Engineer: The target is a PRD domain protein from Lactobacillus: MKVELYKEFQKYIAKSNYKDELRRVMVYVVSLIHQNKLHPSDIETQILGNHLSEMVNRAKNGKKLEKVDKKIFAKVSQQSLEMSQQVVDFIDNNIGKIAESEKYVLSIHFENMKLD

The starting nanobody, numbered sequentially along its chain, is: QVQLQESGGGLVQAGGSLRLSCAASGHVLRLGDMGWFRQAPGKEREFVGAIHLIYVRTSYADSVKDRFTISRDNAKNTVYLEMNNLKPEDTAVYYCAAKRLFSSGELRAENADYWGQGTQVTVSS

The two are predicted to dock like this:
């Protein structure tokens, strides 16, 4: 199946020092968004594209996102947490290790897509 | 859509204390920073302080540093401004403001996405 990337994602790939890695992550994420029947706005895809680029950069350079208090995320749905865990697992297995906090911060991107 | 509602303003003697509250409602997971600005008559709105809602970092204007404290009650989606050792020059309308998560830069008046209606604080000598 051909997965078309959002146009805002292509902007971040063009700027990236890790174009192939970022593209692979973005293709995976678009698939997840479709499987979960989410419909992000152009603004949401722009914000997510920047965040995925930063995640790949941290994974490639061994940088760790700051720790977060998990209680802040108590209102995030299980769907959004599962989606973000899948992305983190993909990055861990294919690109490089990243901090547990990445799951929680990324989950807000998916949760906000559920809001109109 | 996020709504911000301030409370806690009033009249207080110099040297006294006051605690302002800002309750956020609506799509609160969209918020990244919340903070306080104030505007005295005939002056521009000035930054007082802010808190990053995910990483829990605070910042303050030099004029209020060591006297004002910002804190958060996550369960109530409420940010507080605890003002101690108040001075007549702290007299102003205090506004709660918020910026969307993942937007660039620190909270400033020109990049705030949401504003409360303001609450008057009057410090008498």
């Amino acid at each position: 199946m051909k997965v078309e990337l959002y146009k805002e994602f292509q902007k971040y790939i063009a700027k990236s020092n890790y174009k192939d890695e970022l593209r692979r992550v973005m293709v995976y994420v678009v698939s997840l968004i479709h499987q979960n029947k989410l419909h992000p706005s152009d603004i949401e895809t722009q914000i997510l594209g920047n965040h995925l680029s930063e995640m790949v950069n941290r994974a490639k350079n061994g940088k760790k996102l700051e720790k977060v208090d998990k209680k802040i995320f108590a209102k995030v749905s299980q769907q959004s947490l599962e989606m973000s865990q899948q992305v983190v697992d993909f990055i861990d297995n294919n690109i490089g290790k990243i901090a547990e906090s990445e799951k929680y911060v990324l989950s807000i991107h998916f949760e906000n897509m559920k809001l109109d | 859509q996020v709504q911000l509602q301030e409370s806690g303003g009033g009249l207080v003697q110099a040297g006294g204390s006051l605690r302002l509250s800002c309750a956020a409602s609506g799509h609160v997971l969209r918020l990244g920073d919340m903070g306080w600005f104030r505007q005295a008559p005939g002056k521009e709105r000035e930054f007082v302080g802010a808190i990053h809602l995910i990483y829990v970092r605070t910042s303050y204007a030099d004029s209020v540093k060591d006297r004002f404290t910002i804190s958060r009650d996550n369960a109530k989606n409420t940010v507080y401004l605890e003002m101690n050792n108040l001075k007549p020059e702290d007299t102003a309308v205090y506004y709660c403001a918020a910026k969307r998560l993942f937007s660039s830069g620190e909270l400033r008046a020109e990049n705030a996405d949401y504003w409360g209606q303001g609450t008057q604080v009057t410090v008498s000598s």

Analyst: Every structure and outcome here is a computed prediction, not a measurement.

Engineer: What does I to V at position 54, in the binder's CDR2, do?

Analyst: It is predicted to be tolerated, without gain, so the baseline stays. The shorter valine keeps target V68 and loses F73, but a new hydrogen bond between its backbone and that of target D69 may compensate.

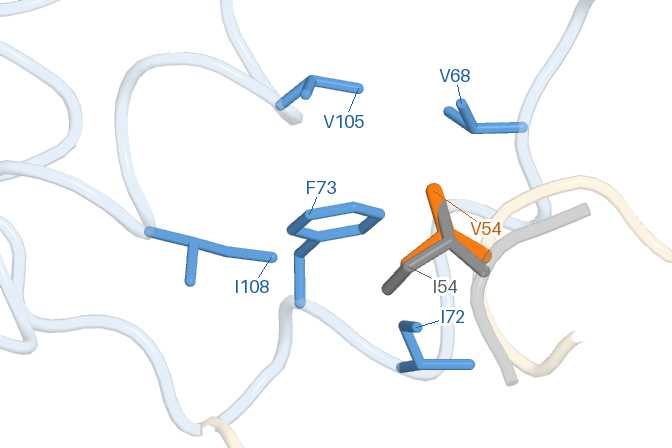
I to V at position 54, old side chain gray and new orange, with target V68 and F73 in blue. Throughout, dashed lines are the polar contacts of just the one model drawn; the text counts only contacts that most of the models share.

Engineer: And L to E at position 53 with R to N at position 57?

Analyst: This mutant is expected to be a far weaker binder. L53 grazes target I72 and R57 forms a salt bridge with target E66, whereas the mutant cannot be placed reliably. Removing a positive charge and adding a negative one may suit that acidic neighbor poorly.

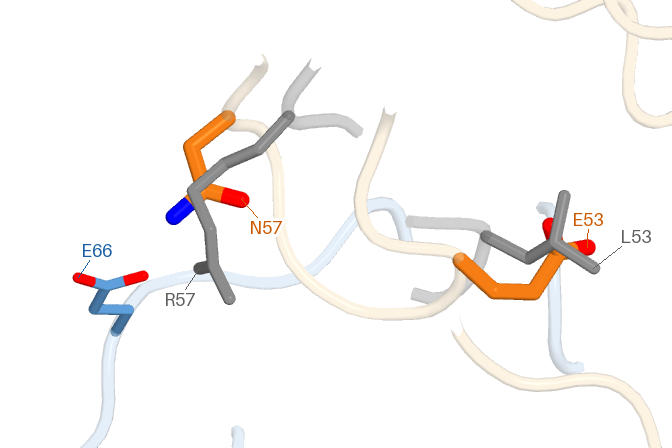
L to E at position 53 and R to N at position 57, with target E66.

Engineer: In CDR3, what about F to H at position 102?

Analyst: The modelled interaction gets weaker. Phenylalanine lies against target I47, V105, I108 and H109. Polar histidine may fit this largely hydrophobic patch less well, though its placement is uncertain.

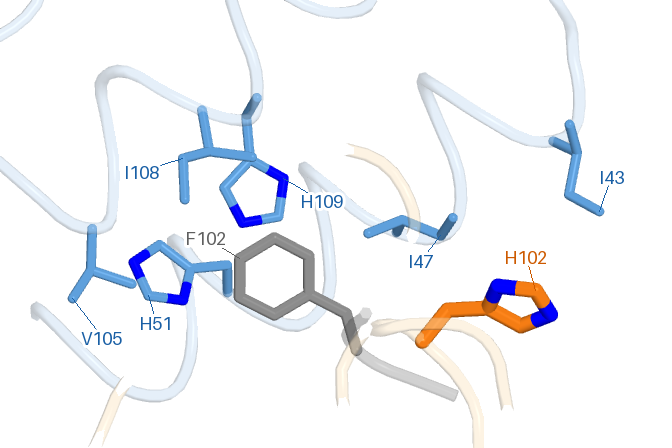
F to H at position 102, with target I47, V105, I108 and H109.

Engineer: And F to G at position 102?

Analyst: That is expected to enhance affinity, and becomes the baseline. Only a light touch on target I47 remains, so contacts do not explain the gain. Glycine may let the loop settle more comfortably.

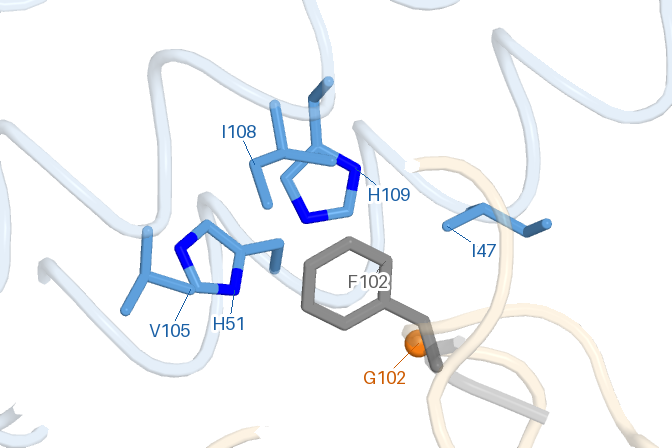
F to G at position 102, with target I47, V105, I108 and H109.

Engineer: What about G to R at position 102?

Analyst: It is inferior by the score. Glycine brushes target I47, while arginine finds no lasting partner, apparently adding bulk and charge for no return.

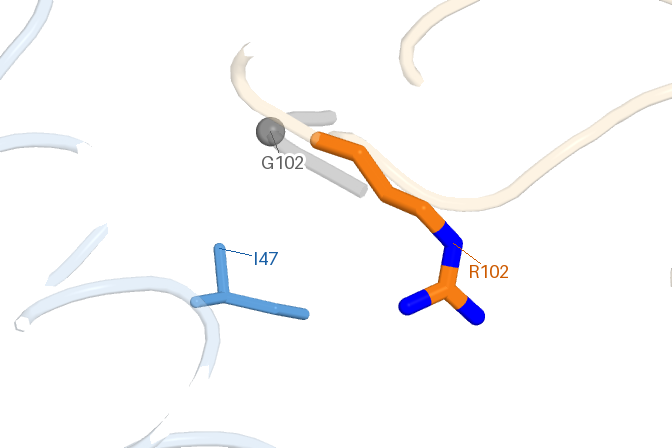
G to R at position 102, with target I47.

Engineer: Next door, L to Q at position 101?

Analyst: It is predicted to be severely damaging. Leucine rests on target I108, and glutamine leaves no dependable binding arrangement, suggesting this spot needs a hydrophobic side chain.

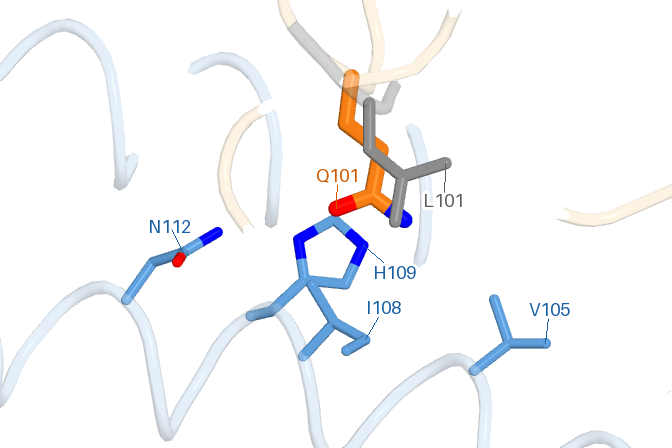
L to Q at position 101, with target I108.

Engineer: How about L to I at position 101 with G to M at position 102?

Analyst: Together they are expected to reduce affinity. Isoleucine keeps target I108, methionine engages I47 more fully, and binder R72 gains a salt bridge to target D69. These contacts leave the decline unexplained.

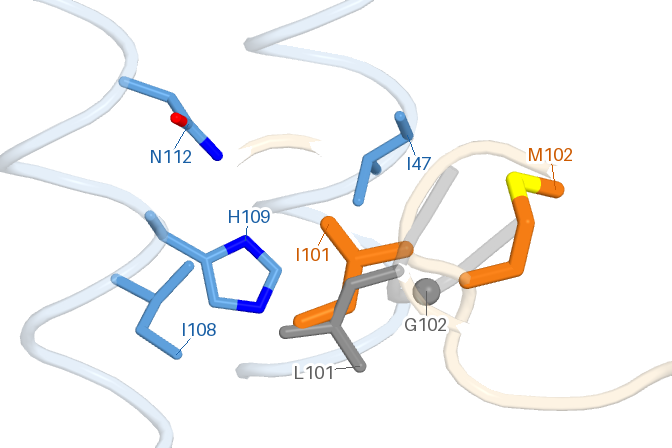
L to I at position 101 and G to M at position 102, with target I47 and I108.

Engineer: And Y to F at position 55, in CDR2, with L to F at position 101?

Analyst: This is expected to be a much stronger binder, and both replacements carry forward. Position 55 still covers target L65, E66 and V68. F101 reaches beyond target I108 to V105 and H109, and binder R100 picks up target I43. The broad ring at 101 plausibly helps, but neither replacement is tested alone.

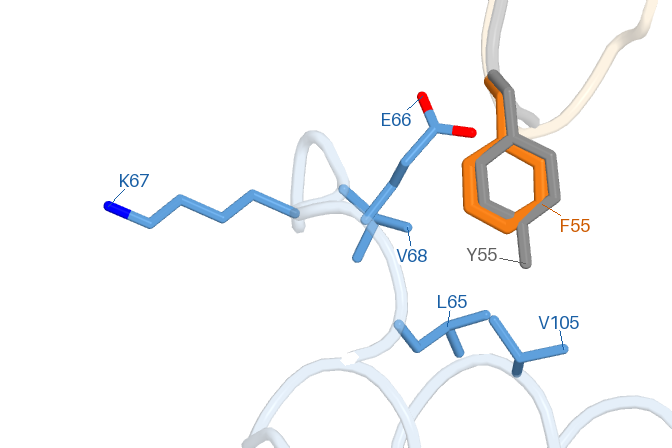
Y to F at position 55, with target L65, E66 and V68.

Engineer: What about R to K at position 30, in CDR1, with G to H at position 102?

Analyst: The modelled interaction gets much weaker. R30 hydrogen-bonds to the backbone of target L115, whereas lysine merely skims target N112. Histidine presses on target I47, where glycine only brushes I47 and N50. The lost bond or the added bulk could be responsible.

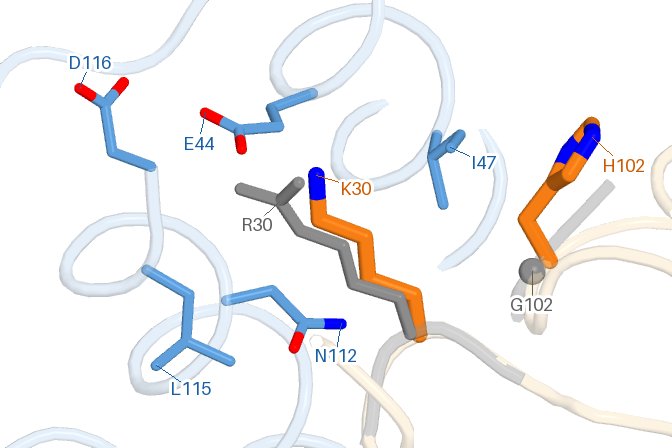
R to K at position 30 and G to H at position 102, with target I47, N112 and L115.

Engineer: And F to P at position 101?

Analyst: It is far inferior by the score. The ring's contacts with target V105, I108 and H109 give way to an uncertain pose. Proline offers less surface and may distort the loop.

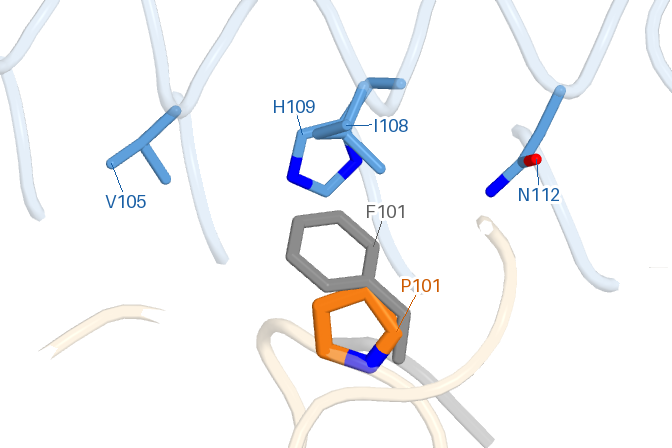
F to P at position 101, with target V105, I108 and H109.

Engineer: What happens with R to V at position 30 and G to M at position 102?

Analyst: They are expected to reduce affinity sharply. Valine only grazes target N112 and L115, without arginine's hydrogen bond. Methionine settles against target I47 and N112, but binder L29, I54 and R100 lose target N112, F73 and I43 respectively, suggesting a wider disturbance.

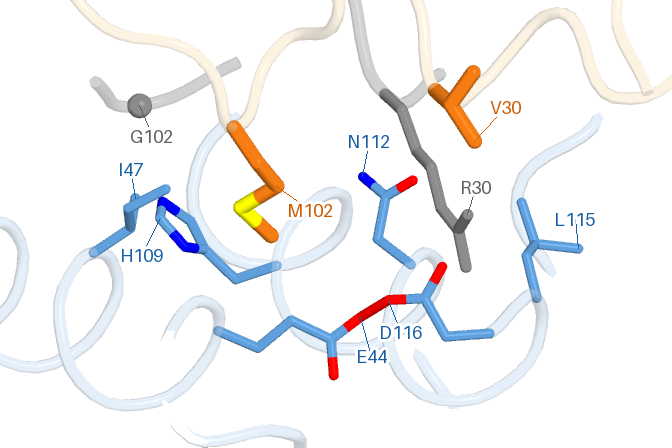
R to V at position 30 and G to M at position 102, with target I47, N112 and L115.

Engineer: And H to M at position 27, in CDR1, with F to K at position 55?

Analyst: That pair is predicted to be damaging. Position 27 keeps target L115, but lysine loses target L65 and V68, retaining only E66. Binder R57 loses its salt bridge, and binder I54 and F101 lose target F73 and V105. New contacts from binder L53 and N74 to target I72 and D69 apparently cannot compensate.

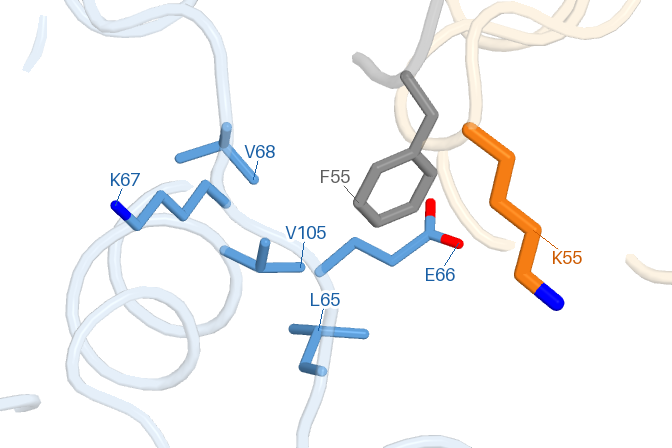
F to K at position 55, with target L65, E66 and V68.

Engineer: How does F to I at position 101 fare?

Analyst: It is expected to be a weaker binder. Isoleucine holds target I108 but misses V105 and H109, so hydrophobicity without the ring's reach seems insufficient.

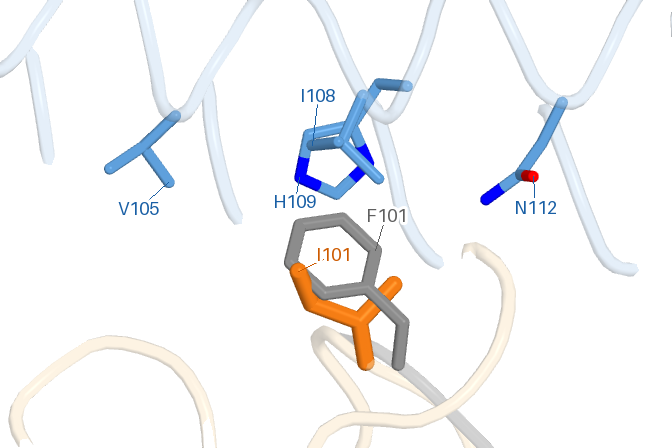
F to I at position 101, with target V105, I108 and H109.

Engineer: And R to Y at position 30 with F to M at position 101?

Analyst: The combination is predicted to be highly damaging. Tyrosine trades the hydrogen bond to target L115 for packing against N112, and binder L29 loses its bond to that asparagine. Methionine keeps target I108 and H109 but not V105. Either replacement could contribute.

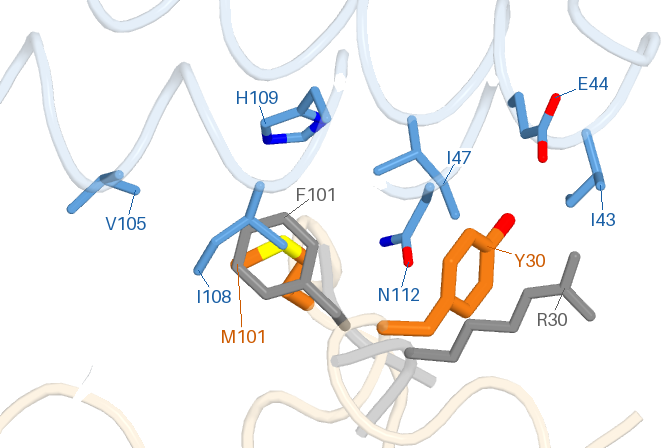
R to Y at position 30 and F to M at position 101, with target V105, I108 and N112.

Engineer: What about L to E at position 29?

Analyst: The modelled interaction gets far weaker. Leucine lies against target E111 and makes a backbone hydrogen bond to N112. Glutamate contacts target L115 instead, perhaps repelled by E111, and binder R100 loses target I43 and I47.

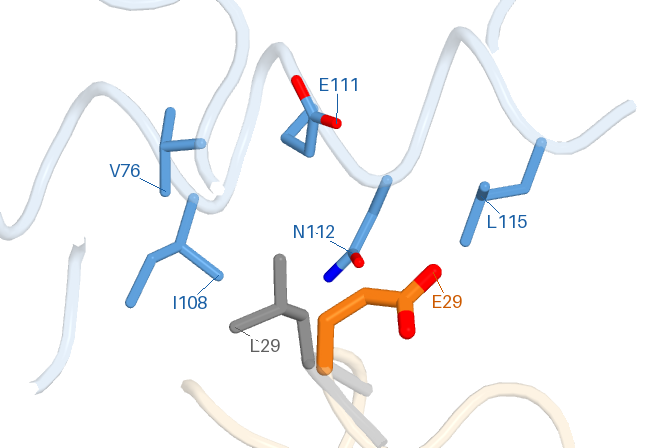
L to E at position 29, with target E111, N112 and L115.

Engineer: In CDR3, S to V at position 103?

Analyst: It is superior by the score and becomes the baseline. Serine has no consistent partner, while valine lightly meets target I47. Hydrophobicity may help there, though so faint a contact is thin evidence.

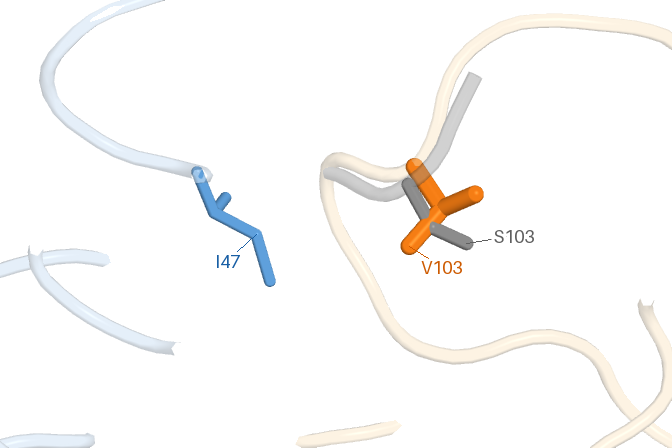
S to V at position 103, with target I47.

Engineer: And L to I at position 53 with I to V at position 54?

Analyst: They are expected to reduce affinity. Position 53 still skims target I72, while position 54 swaps target F73 for V68. Valine alone is tolerated in the starting design, which casts suspicion on I53, although the baseline differs.

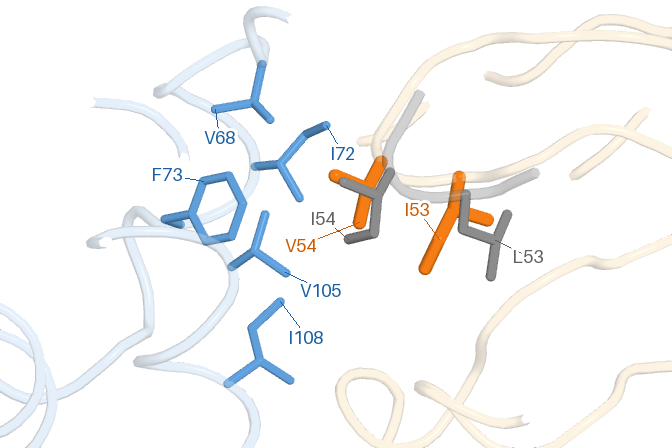
L to I at position 53 and I to V at position 54, with target V68, I72 and F73.

Engineer: What about L to I at position 53 with F to Y at position 55?

Analyst: This mutant is inferior by the score. Position 53 still brushes target I72, tyrosine keeps target L65, E66 and V68, and binder I54 gains target V68. The contacts offer no explanation.

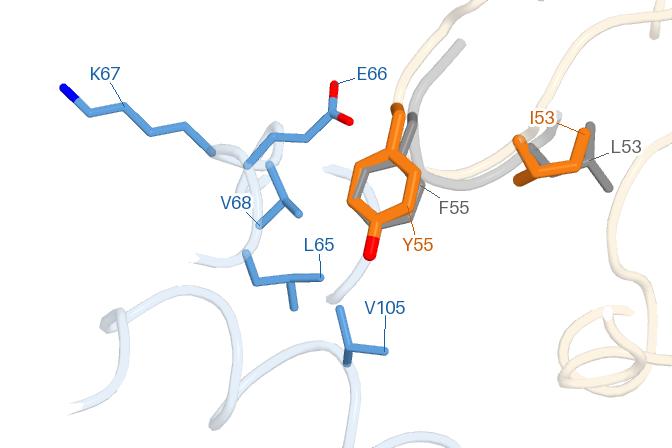
L to I at position 53 and F to Y at position 55, with target L65, E66 and V68.

Engineer: Which design is best overall?

Analyst: The one with Y to F at position 55, L to F at position 101, F to G at position 102 and S to V at position 103. It has a confidently predicted interface and is expected to be a far stronger binder than the start: QVQLQESGGGLVQAGGSLRLSCAASGHVLRLGDMGWFRQAPGKEREFVGAIHLIFVRTSYADSVKDRFTISRDNAKNTVYLEMNNLKPEDTAVYYCAAKRFGVSGELRAENADYWGQGTQVTVSS

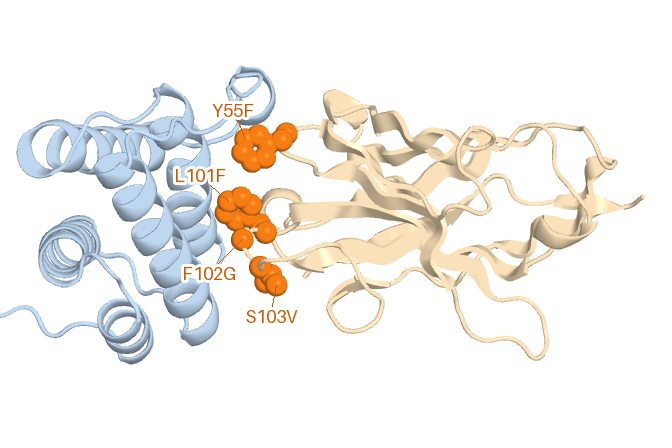
The final complex, target pale blue and binder pale orange, with changed side chains as orange spheres.

Engineer: What does this target want from a binder?

Analyst: The predictions favor two aromatic anchors: F101 on the helical target residues V105, I108 and H109, and F55 on the target loop at L65, E66 and V68. Around them, binder I54 meets target F73, H27 meets target L115, and R100 lies along target I43 and I47. Glycine is preferred at binder position 102 and valine at 103.

They also favor keeping the polar links: salt bridges from binder R57 to target E66 and, in the final design, R30 to target D116, plus hydrogen bonds from binder L29 and S104 to target N112 and N50.

They disfavor an acid at 29, smaller or polar residues or proline at 101, and bulk at 102, even when it adds contacts. Replacing R30, L53 or R57, or putting lysine at 55, also looks unfavorable, though that evidence comes only from paired replacements.